Designing a minibinder against a DUF4265 protein

Our target is a DUF4265 domain-containing protein from Frondihabitans, or possibly one domain of it.

Here is the target sequence: MAESVRIDVPLEVVDGWPPVAVETLDSWREEGDTAVVESIPVFALDLSRGDTALTSPGPDGILRFEGRTRRGGHATFRFITLEGDEPVRPVVERLRQLGADVVPTSFPALWALDVPPEAHVETVHAALAEAAARGVLEFEDPRTYPDSASAH

And here is the starting binder: MKREELIKKAENLYEEFKKTATEEEKKKLEELIEIGKKAEKRFKEEGLPYAAKLAGGVLASELIEAIEEMKEERER

Every structure and binding effect we discuss is predicted by computation, and none is measured.

If we apply Arg3His to the binder, predicted binding drops sharply. Arg3, in the first helix, rests against the target's Ile80 and holds its Glu138 through a salt bridge and a backbone hydrogen bond. Histidine, shorter and mostly neutral, keeps only a packing contact with Glu138, and that loss of contacts may contribute.

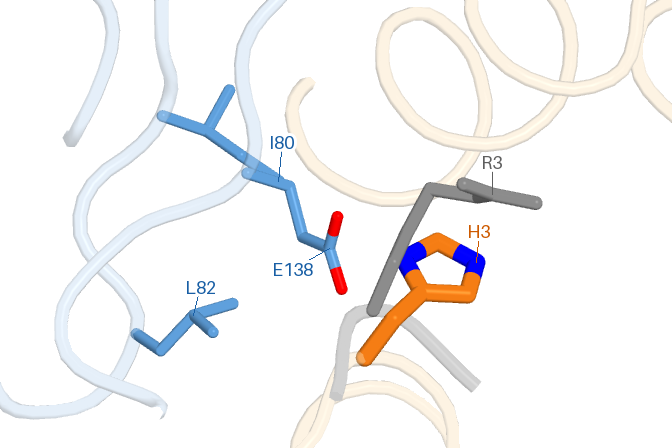
Arg3His near the target's Ile80, Leu82 and Glu138, with the old side chain gray, the new one orange and target residues blue. Only one of the repeated predictions is pictured each time, with dashes for its possible hydrogen bonds; the discussion ignores those that don't recur across predictions.

The mutant bearing Glu65Lys falls far short of the best design so far in the predictions. Glu65, in the third helix, lies against the target's Pro108. With the charge reversed, no reliable bound arrangement emerges, which that one contact hardly explains.

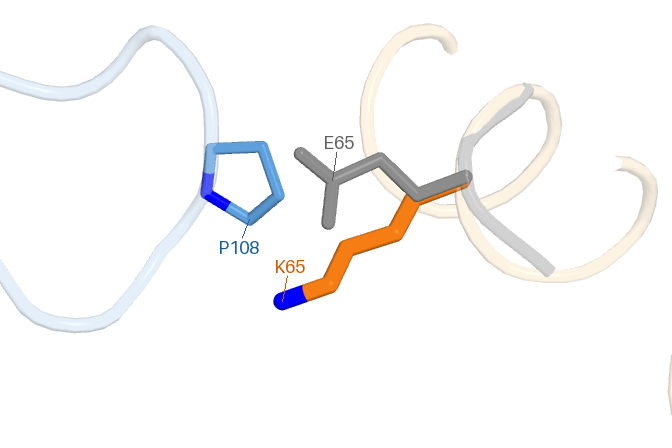
Glu65Lys beside the target's Pro108.

Grafting Tyr50Asp onto the binder loosens its predicted grip. Tyr50, in the loop before the third helix, only grazes the target. Aspartate meets the target's Glu140 and hydrogen bonds to the backbone of its Asp141, but binder residues 3, 6 and 53 lose contacts. Placing an acid beside two others may also be costly.

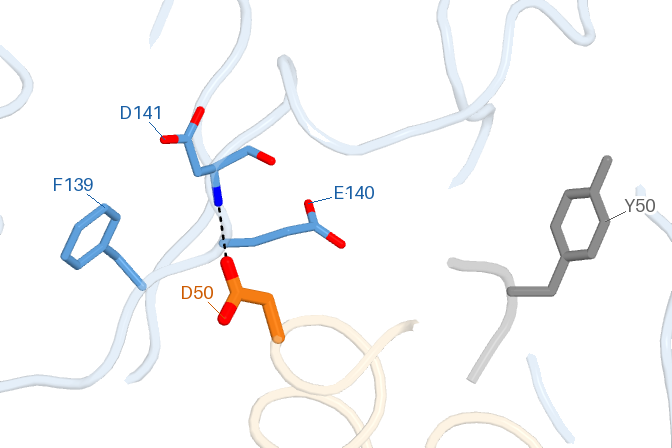
Tyr50Asp near the target's Phe139, Glu140 and Asp141, with the old binder laid onto the new pose.

Should we make Ile35Thr, recognition of the target is expected to deteriorate badly. Ile35, in the second helix, covers the target's Gly16, and with threonine the complex cannot be placed with confidence. Glycine leaves its backbone exposed, and a smaller, more polar residue probably covers it less well.

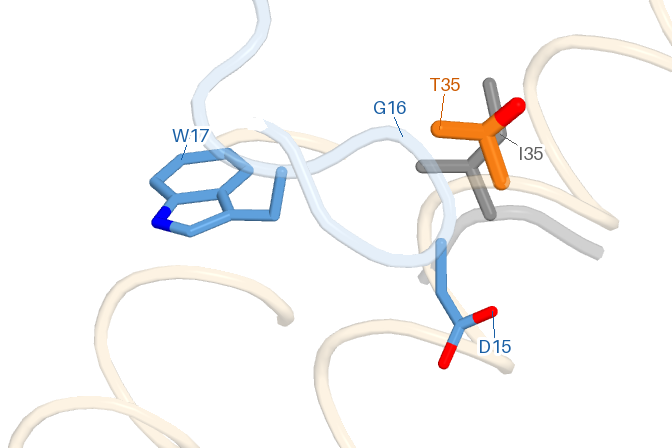
Ile35Thr near the target's Asp15, Gly16 and Trp17.

For the Lys2Arg mutant, computed binding strength shrinks dramatically. Lys2 just brushes the target's Leu82 and Glu138, and arginine keeps its charge, yet the model finds no convincing way to dock it. The contacts offer no explanation.

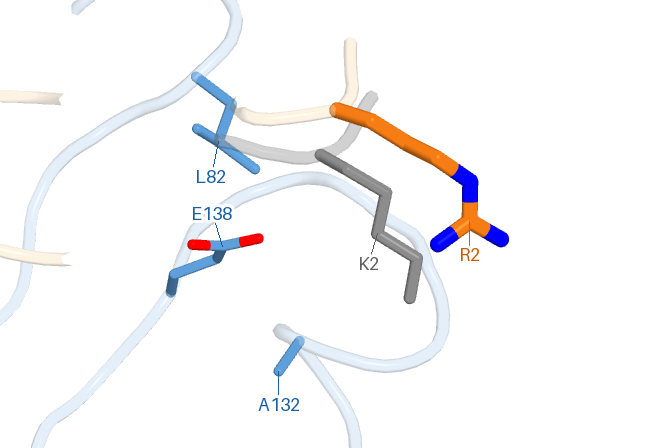
Lys2Arg near the target's Leu82, Ala132 and Glu138.

We evaluate Tyr50Ile, and it hurts predicted binding severely. The tyrosine's light touches on the target's Glu12, Trp17 and Leu45 give way to an uncertain placement of the whole binder. Since an acidic and a hydrophobic replacement both cost us, the ring may help shape the binder's own loop.

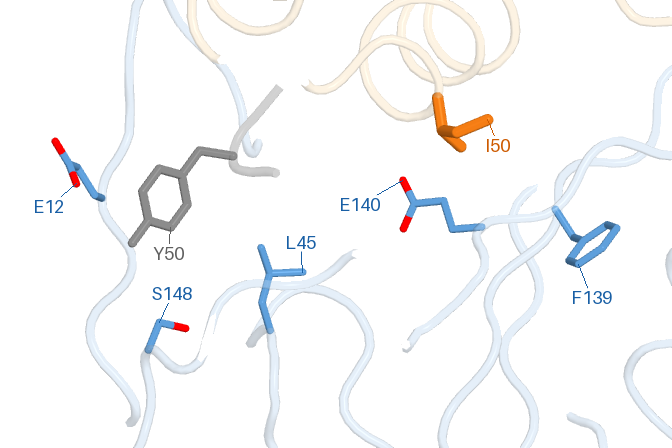
Tyr50Ile near the target's Glu12, Leu45, Phe139 and Glu140, with the mutant laid onto the earlier design's pose.

If we apply Arg3Val, predicted binding stays about flat, and we keep arginine. Valine gives up the target's Ile80 and Glu138 and settles against its Leu82, while the binder's Ala39 and Phe43 reach the target's Trp17. So the salt bridge seems dispensable, perhaps when hydrophobic contact replaces it, something histidine did not supply at this position.

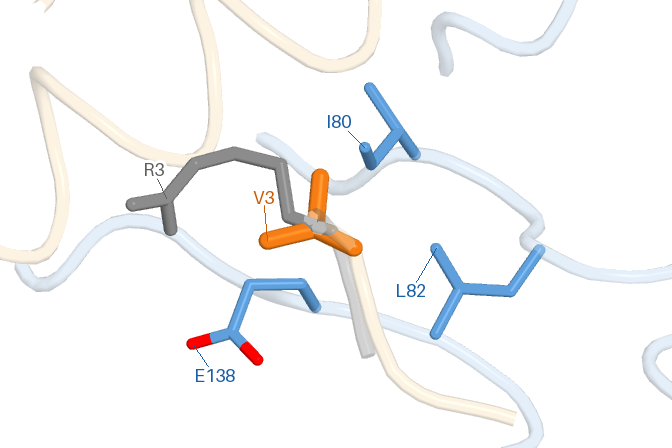
Arg3Val near the target's Ile80, Leu82 and Glu138.

The binder bearing Leu54Ala is predicted to underperform the best design so far. Leu54, in the third helix, nestles among six target strand residues, Arg78 to Ile80 and Glu138 to Glu140. Alanine touches only the target's Trp17, the binder shifts, and its Met1 loses its hold. A methyl group is presumably too small for this site.

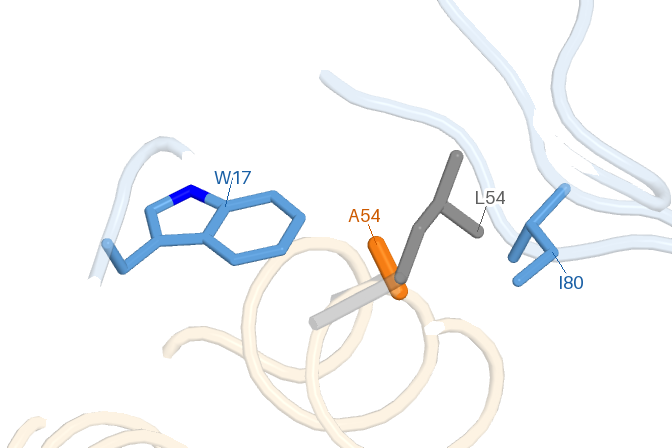
Leu54Ala near the target's Trp17 and Ile80, with the old binder laid onto the new pose.

Grafting on Leu54Arg greatly loosens the modelled grip. In place of leucine's snug fit, we get no trustworthy complex. A long, charged side chain probably suits this site poorly, with the target's own Arg78 alongside.

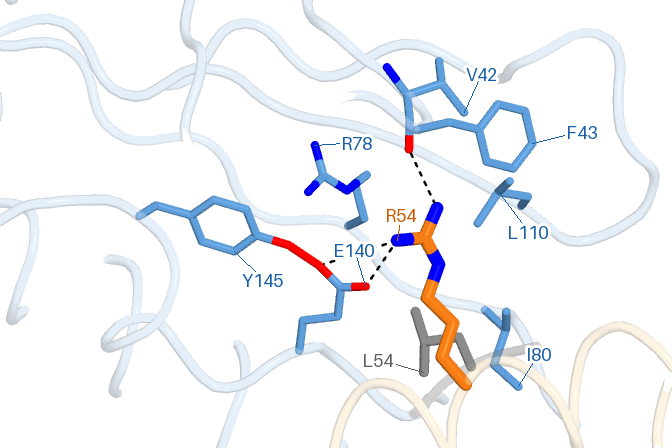
Leu54Arg near the target's Arg78, Ile80, Leu110 and Glu140.

Should we make Met1His, predicted recognition deteriorates steeply. The binder's Met1 lies across the target's Leu82 and Glu83, and their chains share a backbone hydrogen bond at the target's Gly135. Histidine leaves the docking in doubt, perhaps because a polar ring cannot mould itself to leucine as methionine does.

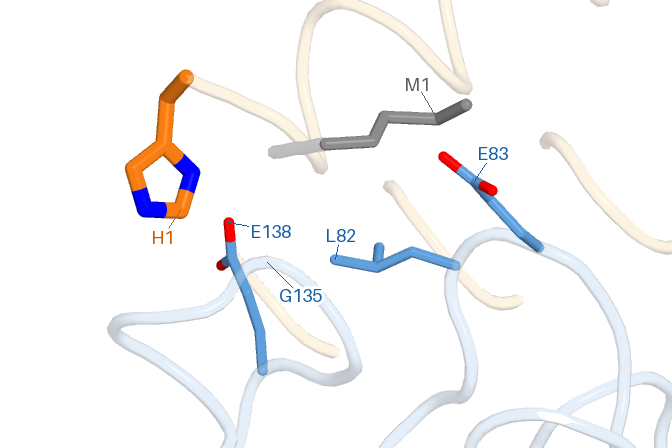
Met1His near the target's Leu82, Glu83, Gly135 and Glu138, with the mutant laid onto the earlier design's pose.

For the Glu65Ser mutant, predicted binding strength shrinks drastically. Where glutamate met the target's Pro108, serine, like lysine, yields no dependable arrangement. Both swaps remove a negative charge, which may matter, though we see no salt bridge to the target to account for it.

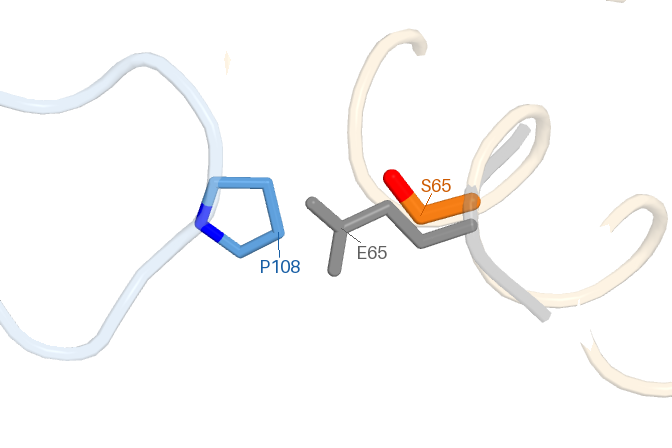
Glu65Ser beside the target's Pro108.

Next we evaluate Arg42Met, which does great harm to computed binding. Arg42, in the second helix, leans on the target's Val14. Methionine keeps that contact and adds the target's Asp15, so lost packing is no explanation. More plausibly, this acidic target loop prefers a positive neighbour.

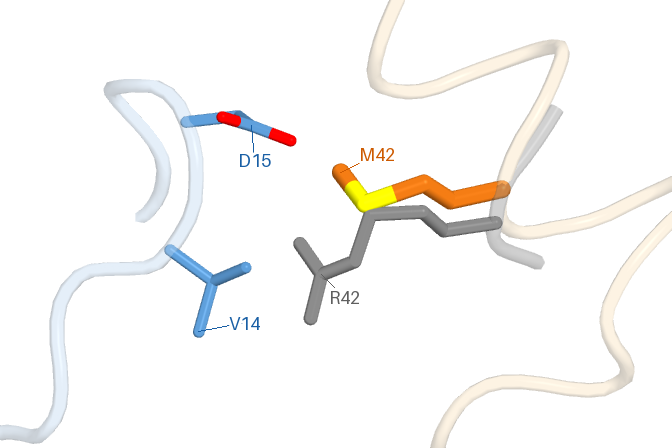
Arg42Met near the target's Val14 and Asp15.

If we apply Ala52Glu, predicted binding goes up, and this mutant becomes the best design so far. Ala52, in the binder's loop, scarcely reaches the target's Trp17 and Glu140. Glutamate lies against Trp17, hydrogen bonds to it and forms a salt bridge with the target's Arg78. The longer, acidic side chain apparently finds partners that alanine left unused.

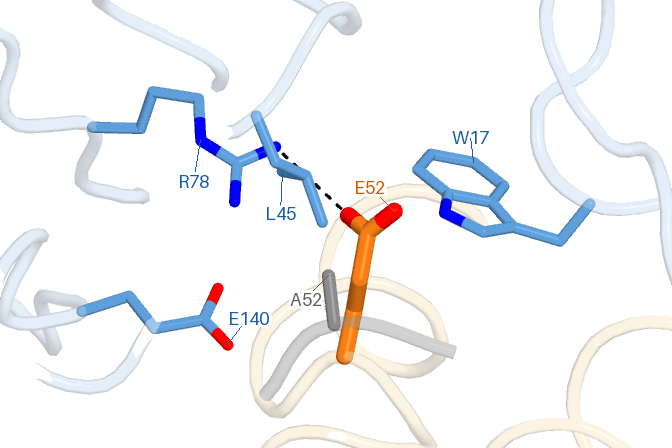
Ala52Glu near the target's Trp17, Leu45, Arg78 and Glu140.

With Glu52 carried forward, the binder bearing Ala39Asn is predicted to perform much like the best design so far, and we leave the swap behind. Ala39, in the second helix, has no consistent target contact. Asparagine hydrogen bonds to the backbone of the target's Asp15, but the binder sits differently, and the new bond brings no clear gain.

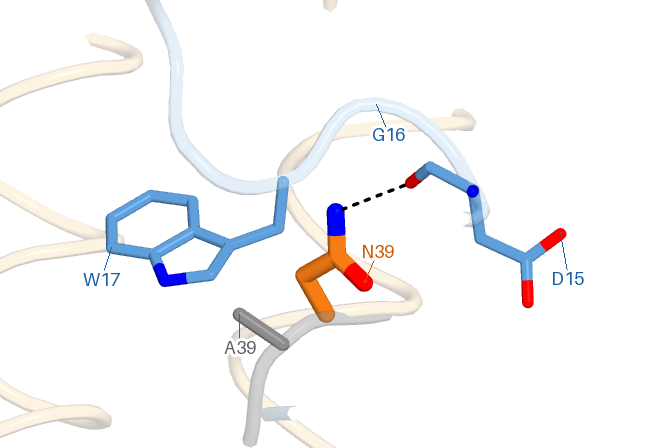
Ala39Asn near the target's Asp15, Gly16 and Trp17.

Grafting Val58Phe onto the best design so far loosens its predicted grip dramatically. Val58, in the third helix, fits among the target's Trp17, Phe107 and Leu110. Phenylalanine trades Leu110 for the target's Pro19, while the binder's Lys53 and Leu54 both lose contacts with the target's Glu140. The ring may be bulky enough to lever its neighbours away.

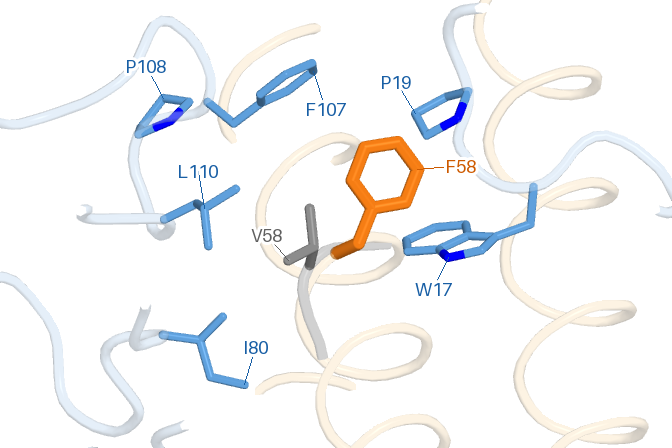
Val58Phe near the target's Trp17, Pro19, Phe107 and Leu110.

Should we make Arg3Ala, recognition is expected to deteriorate sharply. Alanine still touches the target's Glu138 and keeps the backbone hydrogen bond, but loses the salt bridge and the target's Ile80. The binder's Lys53 also lets go of the target's Phe139 and Glu140. Like histidine, alanine reaches neither Ile80 nor Leu82, suggesting that position 3 needs one of these hydrophobic partners.

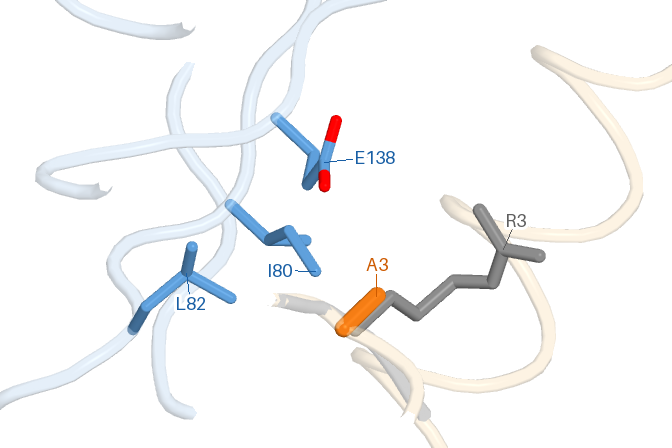
Arg3Ala near the target's Ile80, Leu82 and Glu138.

For the Ala55Val mutant, predicted binding strength grows, and we carry this swap forward with Glu52. Both residues, in the third helix, rest on the target's Trp17, but valine's two extra methyl groups probably cover the ring more fully. Elsewhere, the binder's Lys53 gains a salt bridge to the target's Glu138, while its Glu62 leaves the target's Pro108.

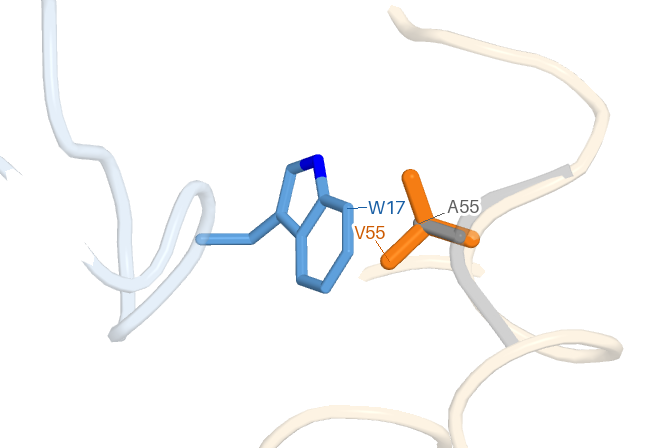
Ala55Val beside the target's Trp17.

We evaluate Leu54Phe, and it hurts modelled binding badly. Phenylalanine touches the same six target residues as leucine, but binder residues 3, 48 and 52 each lose a contact. Taken with alanine and arginine, this suggests a site that wants a hydrophobic side chain of just about leucine's size and shape.

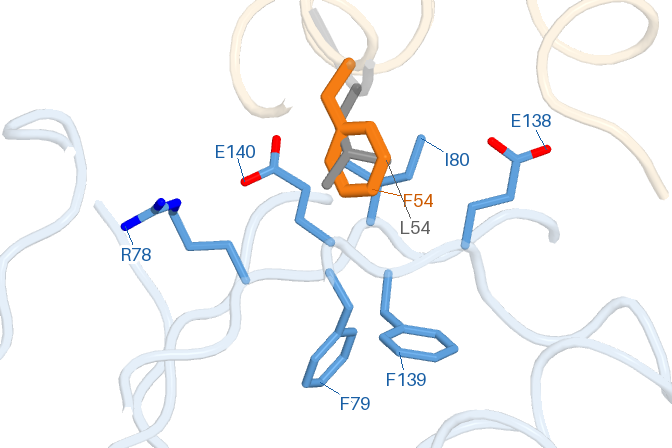
Leu54Phe among the target's Arg78, Phe79, Ile80, Glu138, Phe139 and Glu140.

The best design overall is therefore Ala52Glu + Ala55Val, with a confidently modelled interface and far better predicted binding than the start.

Here is its sequence: MKREELIKKAENLYEEFKKTATEEEKKKLEELIEIGKKAEKRFKEEGLPYAEKLVGGVLASELIEAIEEMKEERER

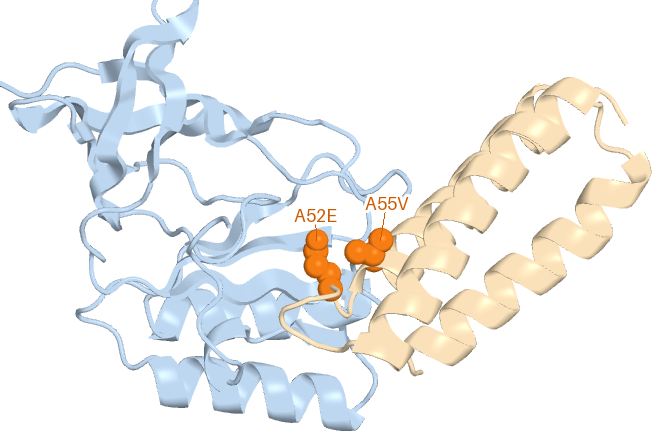
The whole final complex, with the target pale blue, the binder pale orange and the side chains of Ala52Glu + Ala55Val as orange spheres.

So what does this target want? The predictions favor a closely fitted aliphatic core on the binder's third helix: Leu54 against the target's strands, and Val55 and Val58 on its Trp17, which the binder's Leu59 also touches. They disfavor aromatic rings at 54 and 58, and a tiny or positively charged residue at 54.

Around that core, they favor the binder's Lys53 beside the target's Glu138 to Glu140, and glutamate over alanine at 52. The reason for Glu52 is less secure, since in the final model it lies on the target's Leu45, near the like charge of Glu140, without its earlier bonds to Trp17 and Arg78.

At the edges, they favor Met1 and either arginine or valine at 3 by the target's Ile80 and Leu82, Ile35 over its Gly16, and Arg42, which ends up in a salt bridge with its Asp15. And they caution against treating the binder's Lys2, Tyr50 and Glu65 as free to change: these touch the target only lightly, yet every swap tried there lowers predicted binding.